User: The target is a bacterial PemK/MazF family toxin: MPITFHPRRGSILICDFDTGFQPPEMIKVRPVVVVSPRRRSGPGLCTVVPLSSVEPDPIELYHHRLSPVAYPPARGPIWAKCDMAATVSFARLDRIKVKLPNGQRQYLVYTMPVDDMTAIDSCLRIALGL
The starting binder is an antibody Fv: VH: QVQLQESGPGLVKPSETLSLTCTVSGFSETNVYDHWVRQAPGKGLEWLGVIEYDGQTYYNTPFTSRLTISVDTSKNQFSLKLSSVTAADTAVYYCARQDSNSHFHWGQGTLVTVSS VL: EIVLTQSPDFQSVTPKEKVTITCRASQSVWKFLHWYQQKPDQSPKLLIKHASILLSGIPSRFSGSGSGTDFTLTINSLEAEDAATYYCQQADKYPLTFGQGTKLEIK

Folding the sequences together gives this model.
Amino acid sequence: MPITFHPRRGSILICDFDTGFQPPEMIKVRPVVVVSPRRRSGPGLCTVVPLSSVEPDPIELYHHRLSPVAYPPARGPIWAKCDMAATVSFARLDRIKVKLPNGQRQYLVYTMPVDDMTAIDSCLRIALGL
Amino acid sequence: QVQLQESGPGLVKPSETLSLTCTVSGFSETNVYDHWVRQAPGKGLEWLGVIEYDGQTYYNTPFTSRLTISVDTSKNQFSLKLSSVTAADTAVYYCARQDSNSHFHWGQGTLVTVSS
Amino acid sequence: EIVLTQSPDFQSVTPKEKVTITCRASQSVWKFLHWYQQKPDQSPKLLIKHASILLSGIPSRFSGSGSGTDFTLTINSLEAEDAATYYCQQADKYPLTFGQGTKLEIK
């Protein structure tokens, strides 16, 4: 179910890129990190960077390999692909579904570690030529 | 402020099960990875295993048949059971919690002696 | 299993001098290597995470560098309180592993 709150910068959510996106844009349901500041009002939009298990080839300066603990559901290396930043509506965003040790399911918003966010900031500047 | 404290018997007989509990205070439970590490007297650090936020466990190869790590989230505790112990299992046992920023928070350690 | 080999095993050092401890991984751990200090009868203390990030409260004389397989811990001006055993630890792949340790003593 789409989010109805304004996510904070560094929030990790699921984003549906299936409708309206065309290759080589991101086109699947993917985890993303929010890189725009939280807005308390205005249109339901935010800017996100996709997180991908596919190692870039070649690895560019605007790619960041996340720390192993940054995205708990991951089953291997995860990359923030800052050249694929996109502004999306909240209608594309949902919380991460997790299964707790007691068997219950919860829908959570993860927070990107501070050091990974700092690296993503640097990668975005490079990707955007800033 | 995060604090970890190991508790359990300091003396265990050979062939029995070593059982320890780590109690964590001052910390949120989400996105955590709970580890056990040991250090034999005068030796280096040896990683035993981990239980992840979702209950998944991974054990170091020599311990896969003897080690169980479990969590009780209602008590903010995680536990170690090491079966069929010998004198070679005499060590200081540390619990450690790895947080979402990759910081490891260590307990003070507890000496467990395996002796008749 | 990723084996971490530290060098040297032991070093006796004069105060105020520069100390360099190396850690070599048997396969790449990217930058996910940590350095610990352990004094007698104490738990390990994390000094540096992810090869080069100094933790809060750790003196600036400590620094770390490296990525992939070759890593270095540097103490730029040794203090008497730095006498301890130092361990590297990789946190990239299970099983997590530690180097064998480097014991640092004051002359």
């Amino acid at each position: 179910m789409p989010i109805t709150f304004h996510p904070r910068r560094g929030s990790i959510l699921i984003c549906d890129f299936d409708t309206g996106f065309q290759p080589p844009e991101m086109i699947k349901v993917r985890p993303v990190v929010v890189v725009s500041p939280r807005r308390r009002s205005g249109p339901g939009l935010c800017t996100v960077v996709p997180l991908s298990s596919v190692e870039p080839d070649p690895i560019e300066l605007y790619h960041h390999r996340l720390s192993p603990v940054a995205y708990p559901p991951a089953r291997g290396p995860i990359w923030a692909k800052c050249d694929m930043a996109a502004t999306v509506s909240f209608a594309r965003l949902d919380r991460i579904k997790v299964k707790l040790p007691n068997g219950q399911r919860q829908y959570l918003v993860y927070t990107m570690p501070v050091d990974d966010m700092t690296a993503i900031d640097s990668c975005l500047r490079i990707a955007l030529g800033l | 402020q995060v604090q970890l404290q190991e508790s359990g018997p300091g003396l265990v007989k050979p062939s029995e099960t070593l059982s320890l509990t780590c109690t964590v205070s001052g910390f949120s439970e989400t996105n955590v990875y709970d580890h056990w590490v040991r250090q034999a007297p005068g030796k280096g650090l040896e990683w035993l295993g981990v239980i992840e936020y979702d209950g998944q466990t991974y054990y170091n190869t020599p311990f896969t048949s003897r080690l169980t790590i479990s969590v009780d989230t209602s008590k903010n505790q995680f536990s170690l059971k090491l079966s069929s112990v010998t004198a070679a299992d005499t060590a200081v046992y540390y619990c450690a919690r790895q947080d979402s920023n990759s910081h490891f928070h260590w307990g003070q350690g507890t000496l467990v002696t395996v002796s008749s | 299993e990723i084996v971490l080999t530290q060098s040297p095993d032991f070093q006796s050092v004069t105060p105020k001098e520069k100390v360099t401890i190396t850690c070599r991984a048997s396969q790449s751990v990217w930058k996910f290597l940590h350095w610990y200090q352990q004094k007698p009868d104490q738990s390990p203390k994390l000094l540096i995470k992810h090869a080069s990030i100094l933790l809060s409260g750790i003196p600036s004389r400590f620094s770390g560098s490296g990525s992939g397989t070759d890593f270095t811990l540097t103490i730029n001006s040794l203090e008497a309180e730095d006498a301890a055993t130092y361990y590297c630890q990789q946190a990239d792949k299970y099983p997590l592993t530690f180097g064998q340790g480097t014991k640092l003593e004051i002359k």
Where do they meet?

Reply: Heavy-chain loops cover the target's Val69, Pro72 and Tyr110, while light-chain residues meet its Arg65, Ser67, Pro68 and Asp115. Numbering is sequential along each chain. All structures and binding effects here are computed predictions, not laboratory measurements.

User: Does heavy-chain serine 100 to isoleucine, with light-chain tryptophan 30 to glutamate, weaken or strengthen the grip?

Reply: It greatly weakens the predicted grip. Heavy-chain Ser100 only grazes the target, whereas light-chain Trp30 rests against target Arg65 and Trp79. Losing that ring may matter, but the mutant cannot be placed reliably, and neither replacement is isolated.

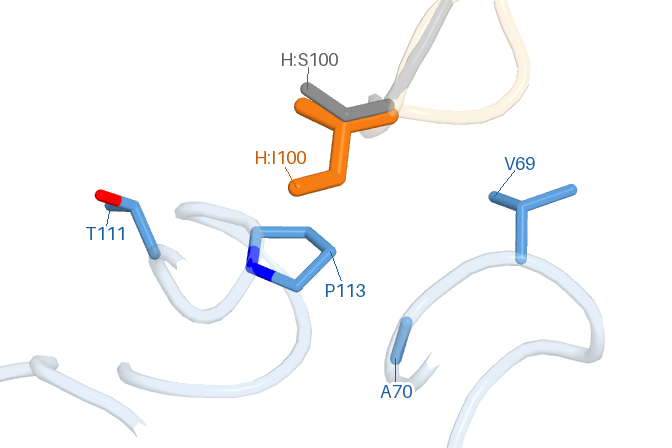
Heavy-chain serine 100 to isoleucine, overlaid on the earlier pose, with the old side chain gray, the new orange, and target Val69, Thr111 and Pro113 blue. Here and below, any dashes link polar atoms that lie close in one sampled model; the text counts only contacts that most of the models share.

User: Does the mutant with heavy-chain serine 100 to arginine and serine 102 to histidine hold on more tightly?

Reply: Seemingly not; its predicted grip stays similar. Both serines make little contact. Arg100 reaches target Thr111 and His102 hydrogen-bonds to target Ser67, but heavy-chain Gln98 leaves target Val69, perhaps offsetting the gains. The starting design remains the current lead.

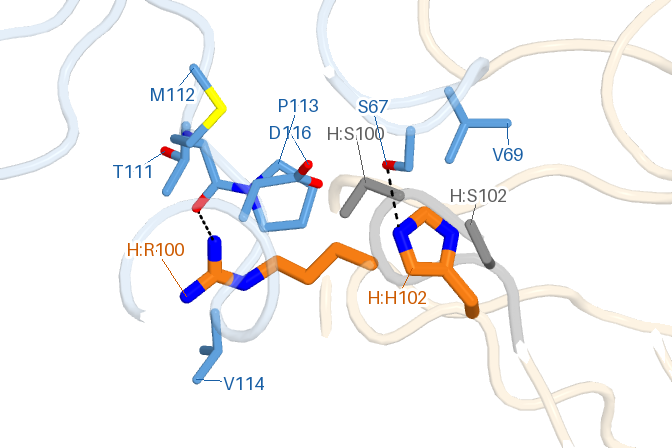
Heavy-chain serine 100 to arginine and serine 102 to histidine, near target Ser67, Val69 and Thr111.

User: What is your verdict on heavy-chain tyrosine 53 to lysine with light-chain phenylalanine 32 to aspartate?

Reply: Unfavourable; predicted binding falls sharply. Heavy-chain Tyr53 lies against target Pro72 and Val98, and light-chain Phe32 against target Arg65, Ser67 and Pro68. Charged groups probably substitute poorly for these rings, though no dependable pose emerges to show it.

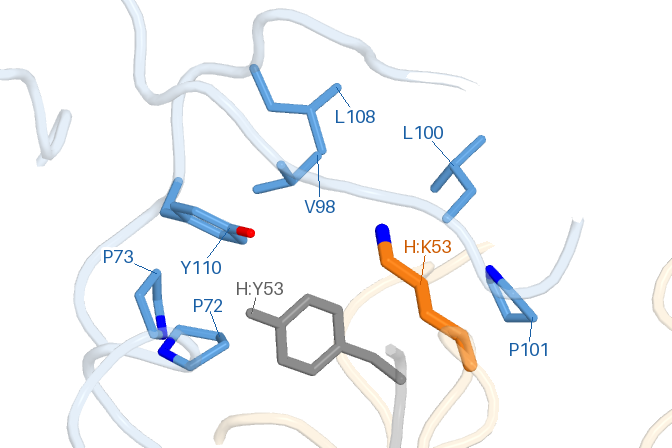
Heavy-chain tyrosine 53 to lysine, overlaid on the earlier pose, near target Pro72, Val98 and Tyr110.

User: Explain whether heavy-chain aspartate 54 to threonine with serine 100 to glycine gains or loses affinity.

Reply: It gains predicted affinity and becomes the current lead. Both old residues merely brush the target. In a shifted pose, Thr54 meets target Leu108 and Tyr110, and Gly100 forms a backbone-to-backbone hydrogen bond with target Asp115, although heavy-chain Gln98 loses target Val69. Threonine plausibly suits that nonpolar patch, and glycine may let the loop adjust, but their contributions cannot be separated.

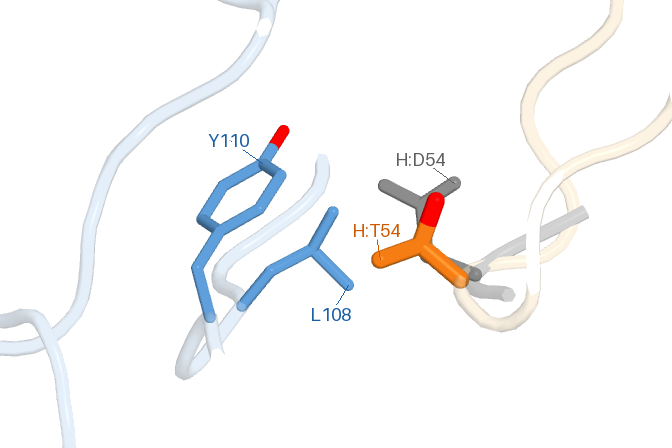
Heavy-chain aspartate 54 to threonine, with the old binder overlaid on the new pose, beside target Leu108 and Tyr110.

User: Can heavy-chain tyrosine 33 to histidine with light-chain phenylalanine 32 to arginine be regarded as beneficial?

Reply: No, it is predicted to be severely detrimental. Heavy-chain Tyr33 touches target Val69 and hydrogen-bonds to its backbone, while light-chain Phe32 covers target Arg65, Ser67 and Pro68. The mutant has no trustworthy pose, and either loss could be responsible.

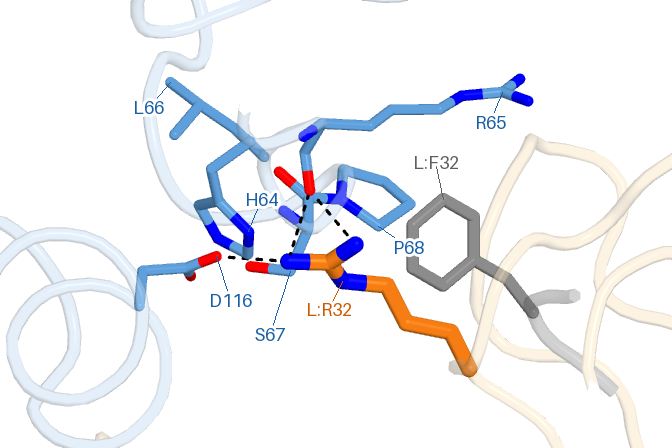
Light-chain phenylalanine 32 to arginine, near target Arg65, Ser67 and Pro68.

User: Does light-chain isoleucine 53 to lysine weaken or strengthen the grip?

Reply: Neither; the modelled grip is essentially unchanged. Isoleucine has no steady target contact in the current lead, and lysine finds none, so isoleucine stays.

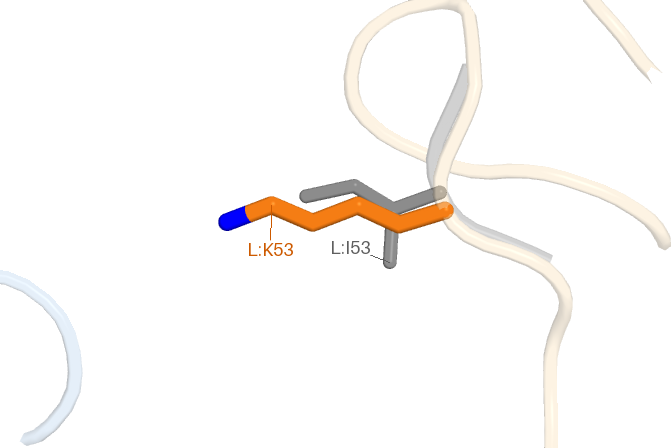
Light-chain isoleucine 53 to lysine, with no target residue close enough to draw.

User: Does the heavy-chain tyrosine 33 to phenylalanine mutant hold on more tightly?

Reply: Yes, according to the prediction, and it becomes the current lead. Removing the hydroxyl sacrifices the hydrogen bond to target Val69, but the ring now touches both that valine and target Pro72. Heavy-chain Gln98 also regains the valine. Nonpolar packing seems worth more here than the bond.

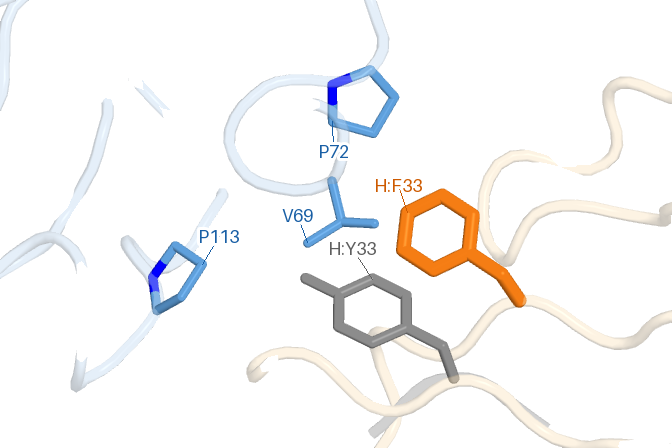
Heavy-chain tyrosine 33 to phenylalanine, near target Val69, Pro72 and Pro113.

User: How do you judge heavy-chain glycine 100 to arginine with light-chain alanine 91 to valine?

Reply: Neutral; computed binding is flat, and neither is kept. Heavy-chain Gly100 now only skims target Val69 and Pro113, and arginine adds just a glancing contact with target Thr111. Either light-chain residue scarcely reaches target Pro68.

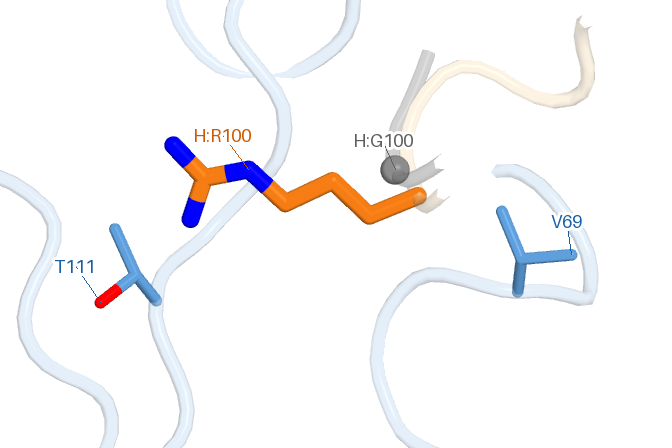
Heavy-chain glycine 100 to arginine, near target Val69 and Thr111.

User: Does heavy-chain aspartate 99 to leucine with light-chain lysine 49 to serine gain or lose affinity against the current lead?

Reply: It loses a great deal of predicted affinity. Heavy-chain Asp99 hardly contacts the target, but light-chain Lys49, a framework residue, forms a salt bridge with target Asp115 that serine cannot make. That is a plausible cause, though without a reliable pose, disruption of the heavy-chain loop remains possible.

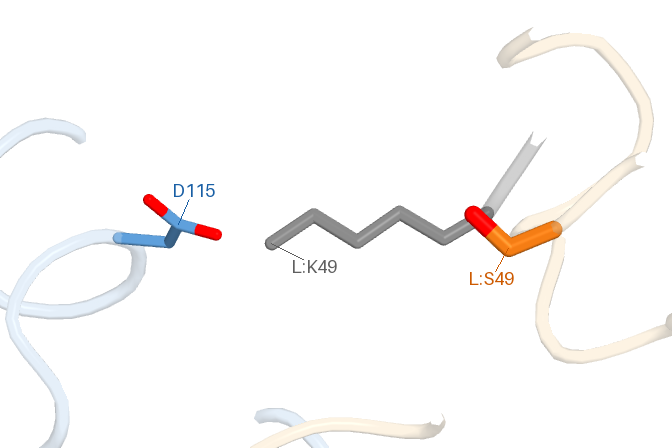
Light-chain lysine 49 to serine, beside target Asp115.

User: Is heavy-chain phenylalanine 33 to leucine with glycine 55 to isoleucine beneficial?

Reply: No, it is expected to be detrimental. Leu33 keeps target Val69 but loses target Pro72. Ile55 reaches target Val98 and Leu100, where glycine only grazes target Pro101, and heavy-chain Asn31 gains a hydrogen bond to the backbone of target Thr111. Losing the ring may outweigh these additions, or the loop may need glycine's flexibility.

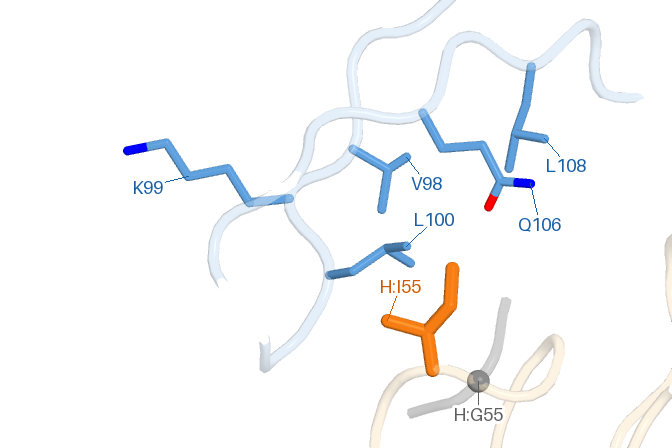
Heavy-chain glycine 55 to isoleucine, near target Val98 and Leu100.

User: Does light-chain phenylalanine 32 to glutamine strengthen or weaken the grip?

Reply: It weakens the predicted grip drastically. Glutamine retains target Ser67 and Pro68 but loses target Arg65, and a new contact between light-chain His50 and target Asp115 does not compensate. This lone replacement suggests that the ring matters, consistent with the paired mutants carrying aspartate or arginine here.

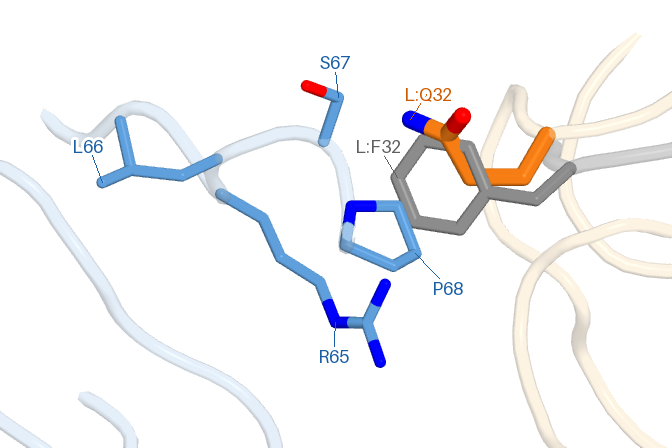
Light-chain phenylalanine 32 to glutamine, near target Arg65, Ser67 and Pro68.

User: Does the heavy-chain tyrosine 58 to phenylalanine mutant bind more tightly?

Reply: Seemingly yes; predicted binding improves, making it the current lead. Tyrosine has no consistent contact, whereas phenylalanine lies against target Arg75, and heavy-chain Thr54 regains target Leu108. Without its hydroxyl, the ring may settle more easily along the arginine.

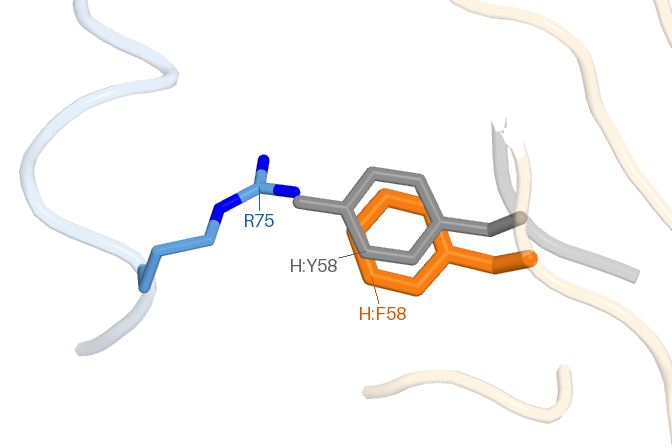
Heavy-chain tyrosine 58 to phenylalanine, beside target Arg75.

User: What verdict would you give heavy-chain phenylalanine 33 to tyrosine?

Reply: Unfavourable; modelled binding goes down. The hydrogen bond to the backbone of target Val69 returns, but the ring loses target Pro72, and heavy-chain Gln98 leaves the valine. This mirrors the earlier comparison, and phenylalanine stays.

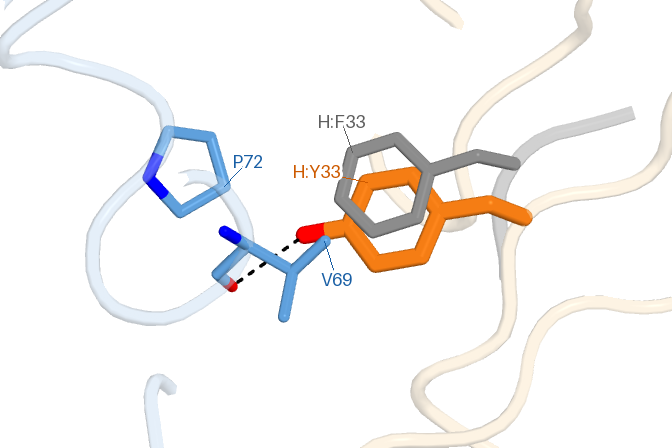
Heavy-chain phenylalanine 33 to tyrosine, near target Val69 and Pro72.

User: Explain whether heavy-chain asparagine 31 to isoleucine with light-chain leucine 96 to tyrosine gains or loses affinity.

Reply: It gains computed affinity, and both replacements enter the current lead. Heavy-chain Asn31 only brushes target Val109, while isoleucine sits against target Leu108 and Tyr110. Heavy-chain Tyr53 and Gln56 gain hydrogen bonds to target Tyr110 and Arg75 respectively, and heavy-chain Val71 meets target Pro101, though heavy-chain Thr54 loses target Leu108. Better hydrophobic coverage is a plausible reason. Neither residue at light-chain position 96 makes steady contact, but an indirect contribution is possible.

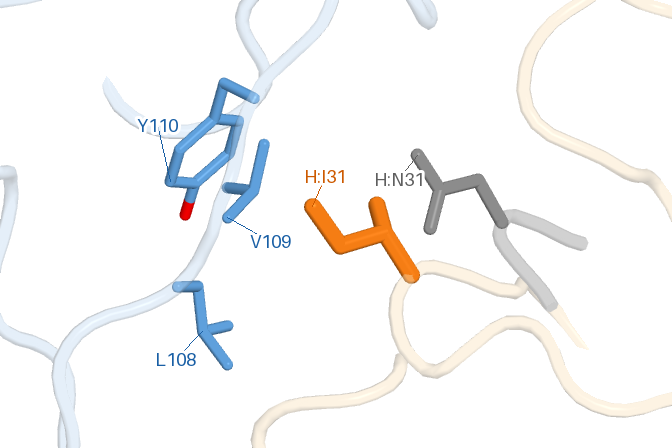
Heavy-chain asparagine 31 to isoleucine, near target Leu108, Val109 and Tyr110.

User: Can light-chain isoleucine 53 to arginine be considered beneficial?

Reply: No, it is predicted to be inconsequential and is not kept. Isoleucine touches target Asp115 in the current lead, and arginine preserves that contact while adding a salt bridge. The cost of shedding water from the charges may cancel their attraction.

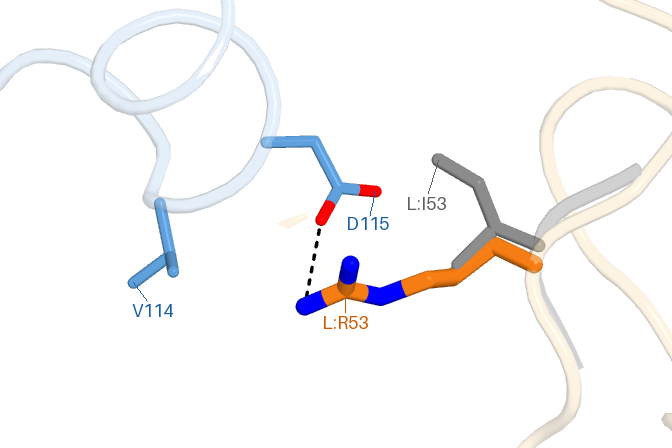
Light-chain isoleucine 53 to arginine, near target Val114 and Asp115.

User: Does heavy-chain tyrosine 53 to glutamine weaken or strengthen the grip?

Reply: It weakens the predicted grip. Tyrosine spans target Pro72, Leu108 and Tyr110, hydrogen-bonding to the last, while glutamine holds none of them. Heavy-chain Ile31, Gln56 and Val71 also lose contacts, although heavy-chain Thr54 picks up target Leu100. The ring probably helps position the surrounding interface.

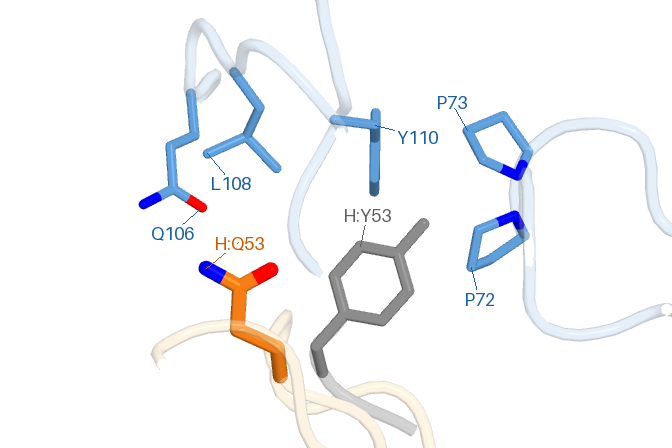
Heavy-chain tyrosine 53 to glutamine, near target Pro72, Leu108 and Tyr110.

User: Which design is best overall?

Reply: The one carrying heavy-chain Ile31, Phe33, Thr54, Phe58 and Gly100 with light-chain Tyr96. It is predicted to bind far better than the start, with a confidently modelled interface.
Its sequence is: VH: QVQLQESGPGLVKPSETLSLTCTVSGFSETIVFDHWVRQAPGKGLEWLGVIEYTGQTFYNTPFTSRLTISVDTSKNQFSLKLSSVTAADTAVYYCARQDGNSHFHWGQGTLVTVSS VL: EIVLTQSPDFQSVTPKEKVTITCRASQSVWKFLHWYQQKPDQSPKLLIKHASILLSGIPSRFSGSGSGTDFTLTINSLEAEDAATYYCQQADKYPYTFGQGTKLEIK

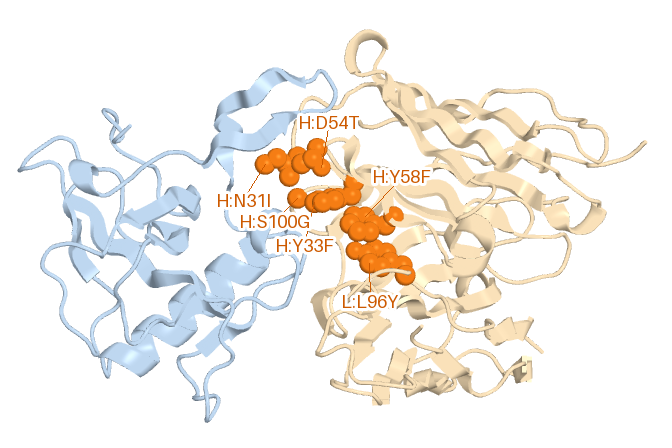
The whole final complex, with the target pale blue, the binder pale orange and side chains that differ from the start as orange spheres.

User: What does this target want from a binder?

Reply: The predictions favour hydrophobic and aromatic coverage. Heavy-chain position 33 suits phenylalanine against target Val69 and Pro72, and position 58 suits it against target Arg75, which also pairs with heavy-chain Glu52. Heavy-chain Tyr53 and Ile31 cover target Leu108 and Tyr110, though the isoleucine's benefit is not isolated. Light-chain Phe32 and Trp30 supply rings around target Arg65, while light-chain Asp92 and Lys49 form salt bridges with target Arg65 and Asp115 respectively.

They disfavour trading those rings for polar or charged side chains, or restoring the hydroxyl at heavy-chain position 33. Extra positive charge at heavy-chain position 100 or light-chain position 53 brings no predicted gain in these mutants.